# A nanobody at the surface of a GCN5-like N-acetyltransferase

The starting design is a nanobody with no reliably predicted placement on its target, a bacterial GCN5-like N-acetyltransferase. Every structure and outcome here comes from a computer model's assessment of the interface, with nothing measured in a laboratory.

Target: MPDMLVKLYDLPDNGALLERLRGEGITVKRAMTGDKQAIVDFVGHHFTDSWRNECETAFSPLPVHCYIAVKEGSVIGFACHDVVMKNFFGPTGVLDDYRGLGIGKALLLECLSAMRQNGYGYAIIGWVEDALPFYEKCVGAIAIPDSFPGVFRDMIKLG

Starting nanobody: QVQLVETGGGLVQAGGSLRLSCATSGFTLSDYTAGWYRQAPGKERELVASIDPLGFLDYADSVKGRFTISRDNAKNTISLEMNSLKPDDTAVYYCNIYSGRQALFGNWGQGTQVTVSS

Folding the sequences together gives this model.
Amino acid sequence: MPDMLVKLYDLPDNGALLERLRGEGITVKRAMTGDKQAIVDFVGHHFTDSWRNECETAFSPLPVHCYIAVKEGSVIGFACHDVVMKNFFGPTGVLDDYRGLGIGKALLLECLSAMRQNGYGYAIIGWVEDALPFYEKCVGAIAIPDSFPGVFRDMIKLG
Amino acid sequence: QVQLVETGGGLVQAGGSLRLSCATSGFTLSDYTAGWYRQAPGKERELVASIDPLGFLDYADSVKGRFTISRDNAKNTISLEMNSLKPDDTAVYYCNIYSGRQALFGNWGQGTQVTVSS
């Protein structure tokens, strides 16, 4: 299961998608530091503890390296960048009931656009298993040969 | 055609044990992060335990030391051994797979009911 490379100079525009989501009552925005605990708890509750730890790291820098999707005052999705490694996108997740609406793409594009504005020419999407077609379609991502387990090999096994 | 089928639920007394099983087909199990989730009435679905392709384990704090996730790639099976069960563990339990870094897709089955009586 490879990592993938993204050419940040070829990103599609996100404006129309963001506007459509707003029409459905969904806002995609950079997280604010005051919402840190709510967002970190959302990630740990719905996904994994290791993603909770990474998401928490996203709140150390300014601007915050976390984007969220919000509906009716509730977080329904998130994405981080530059948390597992510099230049990496992820982790990212959307609640089951809100999948298939383009939220994952909107979060992805907001994070990648922020990375481009920070001066990156390329970004890495790490550990892409079943999402390979999604990243290829959304941002023209290219699989990196022989990249598994790559940098994730250095994680301490927790038993 | 990805399929995940949960079995092994039932009624058990507090302090008892159950073993849940998830039969998988339509994909190479060892390539995915696999997890057990639960949903109590009126609550959102929450992660209970997960195992990734490298064998790293995650557990919810509420189940650490009591539950053990395991994977048998030869049998395409994911298991959850649940010990020292409490009434608060009462829920429908689901298995699912996801990529290690993105939770953007998924099909939830019917799950298996676990009921822990006091």
């Amino acid at each position: 299961m490879p990592d993938m490379l993204v050419k940040l100079y070829d990103l599609p525009d996100n404006g129309a998608l963001l506007e459509r989501l707003r029409g459905e009552g969904i806002t995609v925005k950079r997280a604010m530091t005051g919402d840190k605990q709510a967002i970190v708890d959302f990630v740990g509750h719905h996904f994994t503890d290791s993603w909770r730890n990474e998401c928490e790291t996203a709140f150390s820098p300014l601007p915050v390296h976390c984007y969220i999707a919000v509906k009716e005052g509730s977080v329904i999705g998130f994405a981080c960048h530059d948390v597992v490694m510099k230049n990496f996108f992820g982790p990212t997740g959307v609640l089951d009931d809100y999948r298939g609406l383009g939220i994952g793409k909107a979060l992805l594009l907001e994070c990648l656009s922020a990375m481009r504005q920070n001066g990156y020419g390329y970004a890495i999407i790490g550990w892409v298993e079943d999402a390979l077609p999604f990243y290829e379609k959304c941002v023209g991502a290219i699989a990196i040969p022989d990249s598994f387990p790559g940098v994730f090999r250095d994680m301490i096994k927790l038993g | 055609q990805v399929q995940l089928v949960e079995t092994g639920g039932g009624l058990v007394q507090a302090g008892g044990s159950l073993r849940l099983s998830c039969a998988t087909s339509g994909f190479t199990l060892s390539d995915y992060t696999a997890g057990w989730y639960r949903q109590a009435p009126g609550k959102e679905r929450e992660l209970v335990a997960s195992i990734d392709p490298l064998g790293f384990l995650d557990y919810a704090d509420s189940v650490k030391g009591r539950f053990t996730i395991s994977r048998d790639n030869a049998k395409n099976t994911i298991s959850l051994e649940m010990n020292s069960l409490k009434p608060d563990d009462t829920a429908v339990y689901y298995c699912n797979i996801y990529s290690g870094r993105q939770a953007l897709f998924g099909n939830w089955g019917q799950g298996t009911q676990v009921t822990v009586s006091s």

Residues are numbered sequentially along each chain. All mutations are in the nanobody, whose binding loops are CDR1, CDR2 and CDR3. Each step is made from, and compared with, the best design so far.

## The loops and the surface around target W127

Step 1, D31R in CDR1, increases predicted affinity and is kept. The nanobody now has a defined placement, with R31 grazing target M1 and E129. Replacing a negative charge with a positive one may suit the acidic E129, though such light contact explains little.

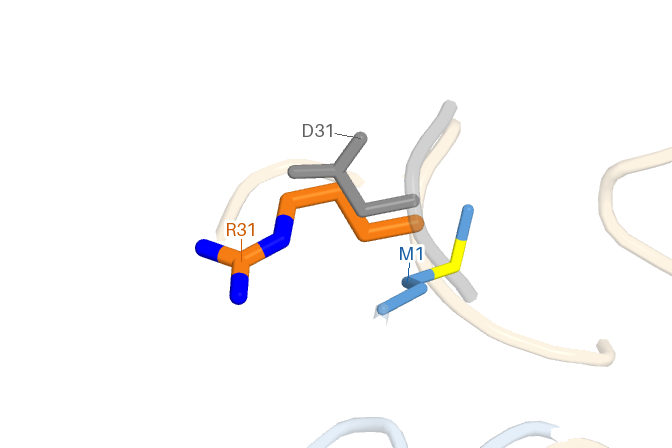
D31R beside target M1, with the old side chain gray, the new one orange and the target blue. Each close-up shows one of several predicted models, with close polar atoms joined by dashes; the discussion ignores those that don't recur across predictions.

Step 2 combines D58L in CDR2 with Y98F, G100P and R101Y in CDR3, and the modelled interaction gets stronger. L58 gives up a hydrogen bond to the target S50 backbone but removes a negative charge beside target D49. F98 adds target F47 to its contacts with T48 and W51. Where glycine only brushed the surface, P100 rests on target W127 and hydrogen-bonds through its backbone to W51.

Y101 trades a salt bridge with target E54 for a hydrogen bond, and extends its packing from W127 and F152 to V84 and P91. Some framework contacts with target H45 and H46 disappear. Better nonpolar packing plausibly outweighs the losses, but no single mutation can be credited. All four carry forward.

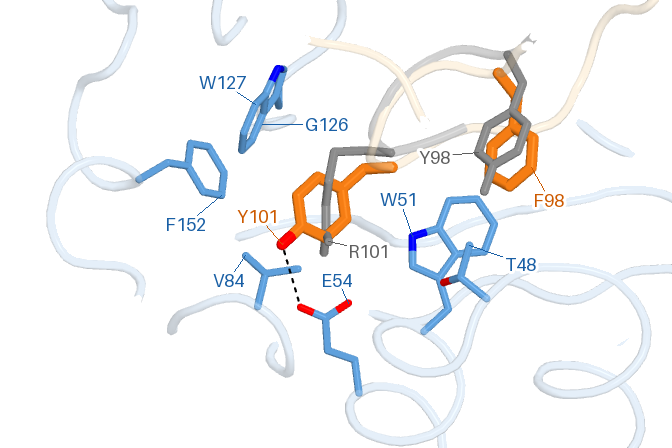
R101Y and Y98F among target T48, W51, E54, V84, W127 and F152.

With R31H, S50G, G55K and F105E in step 3, predicted affinity decreases sharply. The placement becomes uncertain, and the set is dropped. R31 had lain against target E129 and F148, and F105 against A131 and F134, while the two CDR2 residues had no consistent partner. A charge on the nonpolar F134 patch is one possible cause.

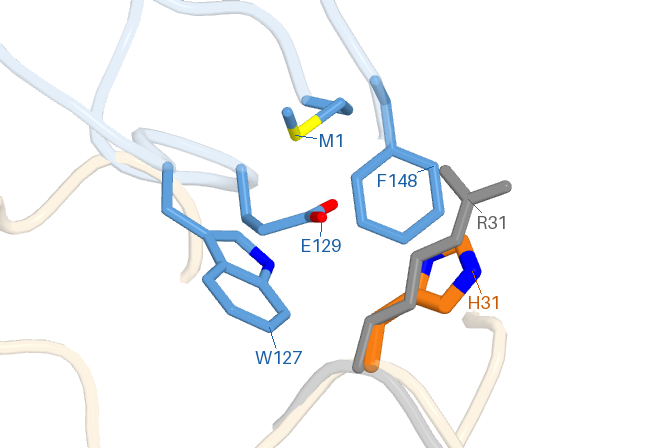
R31H, overlaid on the earlier pose, near target M1, W127, E129 and F148.

Step 4 introduces L54N in CDR2 with S99D and G106A in CDR3, and is predicted to destabilize the complex greatly. No reliable pose remains, and none of the three is kept. Previously L54 met target M155, S99 met E129, and G106 skimmed D96 and R99. Repulsion between the new aspartate and target E129 could contribute, as could lost leucine packing.

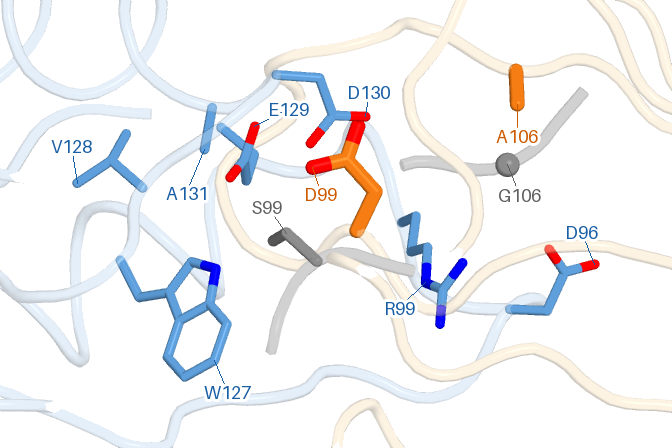
S99D and G106A, overlaid on the earlier pose, near target D96, R99, E129 and D130.

Step 5 makes L104E alone in CDR3, and the variant is predicted to bind far more weakly. L104 fits against target T92, G93, V94 and F134, whereas the glutamate version has no dependable placement. This site probably cannot repay the cost of stripping water from a carboxylate. Leucine stays.

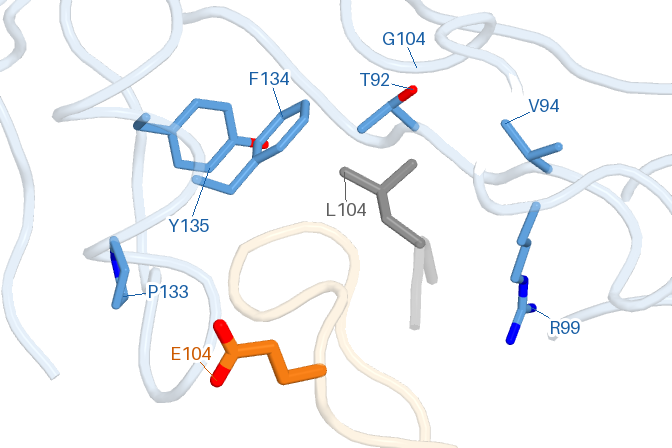
L104E, overlaid on the earlier pose, among target T92, V94, R99 and F134.

In step 6, D52N in CDR2 makes the modelled interaction much weaker and is discarded. Swapping the acid for an amide leaves the pose unresolved. Since D52 has no persistent target contact at this stage, the contacts do not explain the loss.

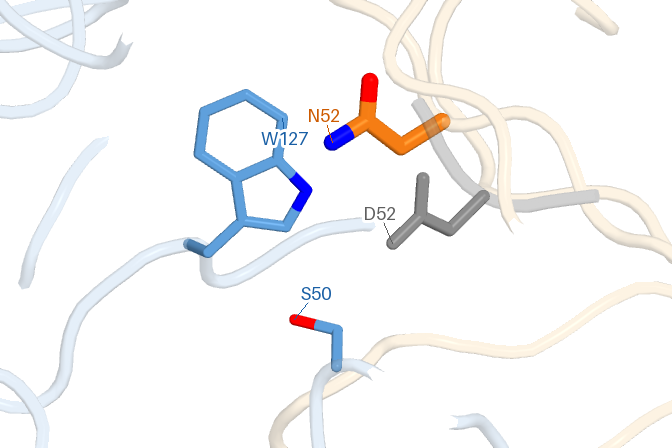
D52N near target S50 and W127.

Step 7 brings L54Q, L58I and P100W, and predicted affinity falls steeply. The leucines had touched target M155 and D49 respectively, and the proline W127. The variant finds no settled position and is set aside. Tryptophan may be too bulky or may loosen a loop that proline stiffens, but its effect is not isolated.

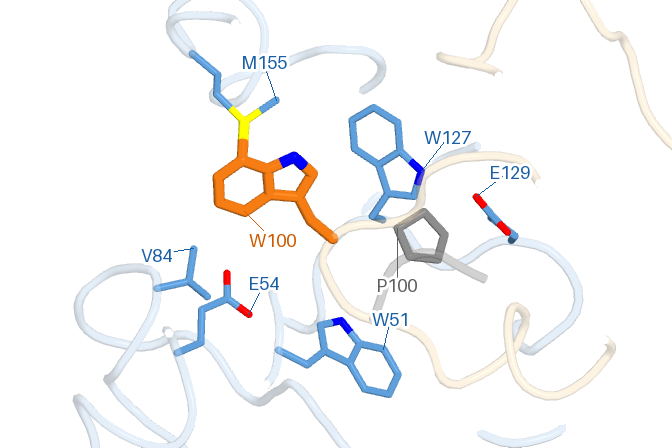
P100W amid target W51, E54, V84, W127, E129 and M155.

## The target stretch from G44 to E54 and its neighbors

Step 8, T33N in CDR1, is predicted to stabilize the complex and is retained. Both side chains lie against target T48, so the differences appear elsewhere. Nanobody L47 gains contact with target H46, nanobody S50 hydrogen-bonds to the target F47 backbone, and L58 reaches target G44. Although S99 and Y101 lose some packing, asparagine seems to seat the nanobody better along this stretch.

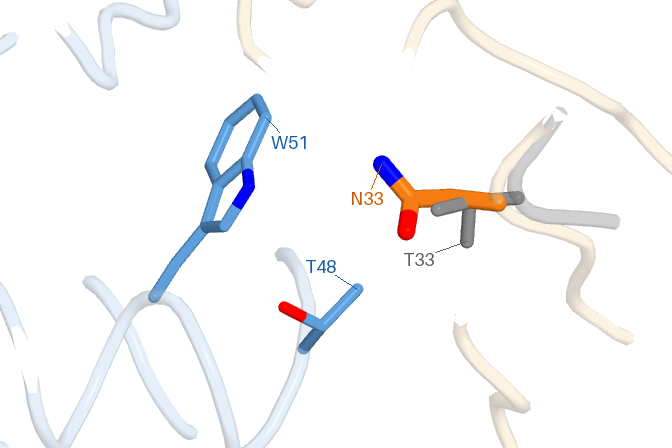
T33N beside target T48 and W51.

Step 9 joins R31Y and D52N to the reversions L58D and Y101R, and predicted affinity decreases. R101 regains its salt bridge with target E54, and Y31 exchanges target F148 for M1. N52 loses the hydrogen bond that D52 now makes to target S50, while D58 puts a like charge near target D49. These costs may outweigh the salt bridge, and the set is not kept.

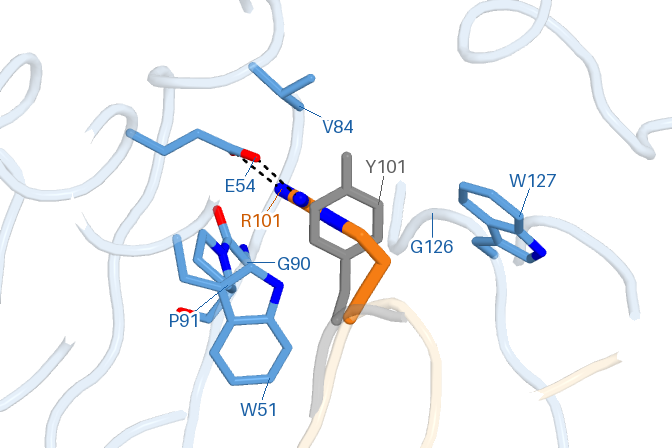
Y101R among target W51, E54, V84, G90, P91 and W127.

After N33Q, S50R and L58M in step 10, the nanobody is predicted to bind more weakly. Q33 adds a hydrogen bond to target T48, and R50 leans on that residue while preserving the bond to the F47 backbone. However, position 58 loses target G44, and L47 loses target H46. Longer side chains may disturb the seating despite their added contacts. The best design so far stands.

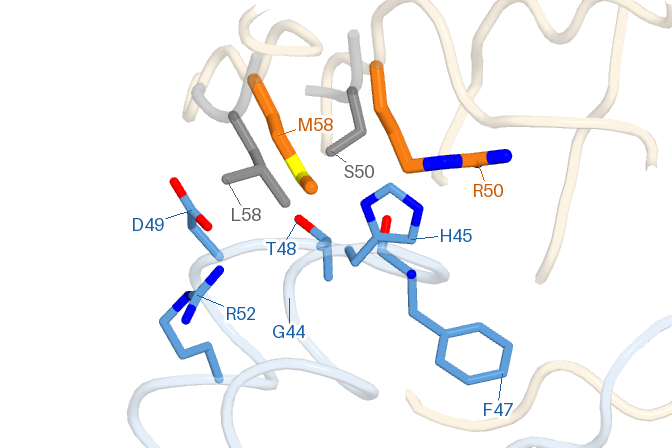
L58M and S50R along target G44, F47, T48 and D49.

Step 11 alters CDR3 with F98Y, P100K, Y101V and F105Y, and the modelled interaction gets far weaker. The variant cannot be placed reliably and is dropped. Valine probably cannot span target E54, W127 and F152 as Y101 does, and lysine removes the proline ring from W127. The new hydroxyls may also fit poorly near target W51 and F134, but these effects cannot be separated.

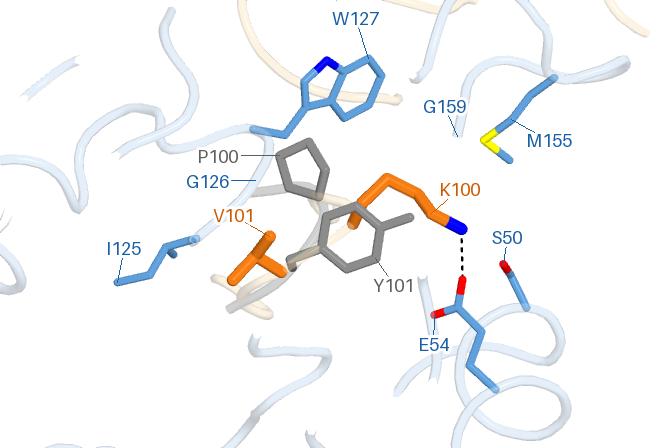
Y101V and P100K near target S50, E54, G126, W127 and M155.

Step 12, with F56N in CDR2 plus L58D and P100G, is predicted to destabilize the complex and is not adopted. N56 reaches target K157, where phenylalanine had only grazed target S50. G100 keeps the backbone bond to target W51 but loses packing on W127 and E129, and D58 again faces target D49. Framework contacts shift, and nanobody S50 and D52 lose their hydrogen bonds, suggesting a poorer overall fit.

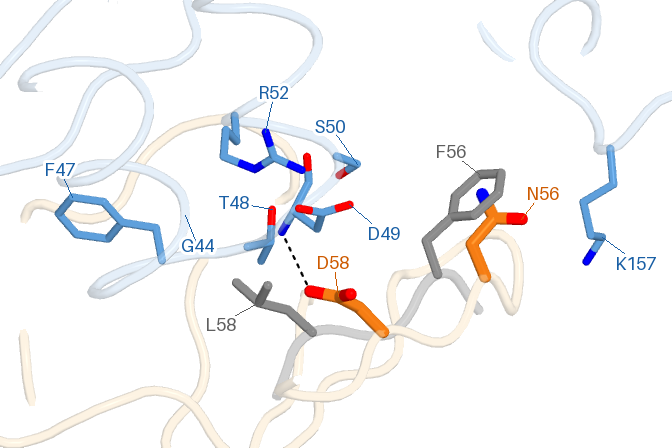
L58D and F56N near target G44, T48, D49, S50 and K157.

For R31M, L58D and Q102M in step 13, predicted affinity decreases greatly, and all three are discarded. M31 preserves contact with target E129 and F148, while D58 repeats the like-charge approach to target D49. In CDR3, M102 gains packing but forfeits glutamine's hydrogen bonds to target Y135 and the V128 backbone. The drop exceeds those in the other L58D variants, so losing these bonds or the R31 charge may add to the cost.

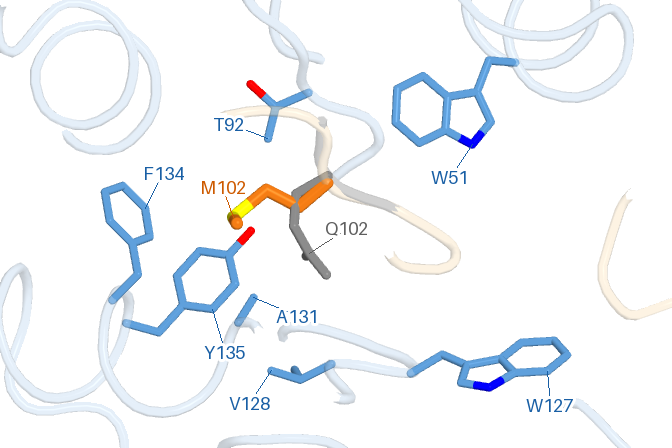
Q102M among target T92, V128, A131, F134 and Y135.

## The target's C-terminal tail and acidic loop

With F56Y alone in step 14, the nanobody is predicted to bind much more tightly, and the tyrosine is kept. The ring still brushes target S50 and now also grazes I156. A hydroxyl may suit this edge of the interface, but the contacts do not account for so large a gain.

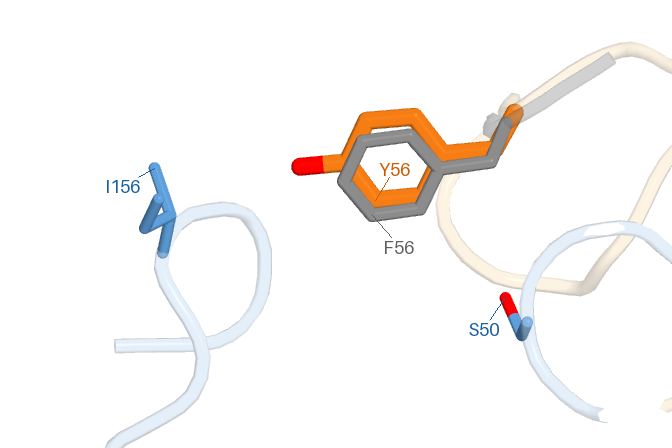
F56Y near target S50 and I156.

Step 15 combines T28I and Y32R in CDR1 with L54Y in CDR2, and predicted affinity increases. Position 28 has no lasting contact before or after. R32 replaces tyrosine's hydrogen bond to the target D130 backbone with salt bridges to E129 and D130. Y54 keeps target M155 and L158, loses K157, and adds target S50 and W127. Charge pairing and broader aromatic packing may both help, and all three mutations are kept.

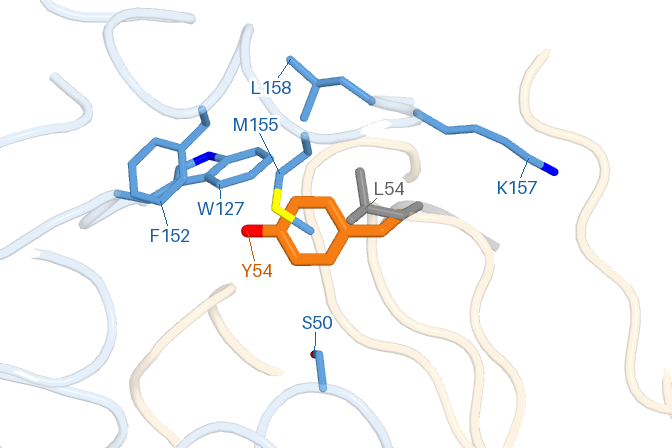
L54Y among target S50, W127, M155, K157 and L158.

## The assembled interface

The best design overall carries T28I, D31R, Y32R, T33N, L54Y, F56Y, D58L, Y98F, G100P and R101Y. It has a confidently modelled interface and is predicted to bind far more tightly than the starting design.

Final nanobody: QVQLVETGGGLVQAGGSLRLSCATSGFILSRRNAGWYRQAPGKERELVASIDPYGYLLYADSVKGRFTISRDNAKNTISLEMNSLKPDDTAVYYCNIFSPYQALFGNWGQGTQVTVSS

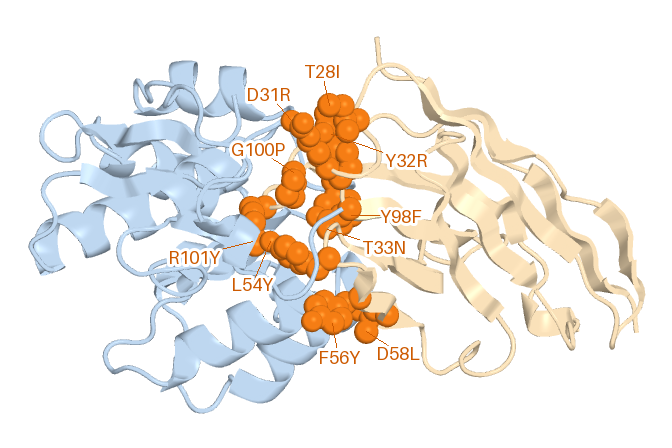
The whole final complex, with the target pale blue, the nanobody pale orange and the mutated side chains as orange spheres.

The predictions favor a largely nonpolar CDR3 secured by hydrogen bonds. F98 lies on target F47 and W51, P100 and Y101 on target W127, and L104 and F105 on target F134. Y101 and Q102 bond to target E54 and Y135 respectively, while the loop's backbone pairs with target T92 and V94.

Around this core, they favor arginines at nanobody positions 31 and 32 facing the acidic loop, asparagine at 33, aspartate at 52, tyrosines at 54 and 56 toward the target's tail, and leucine at 58 beside target D49. The clearest changes to avoid are L104E and D52N, each disfavored on its own. Combined mutations also argue, less directly, against acids at 58, 99 or 105, replacing P100, and giving up the hydrogen bonds of Q102.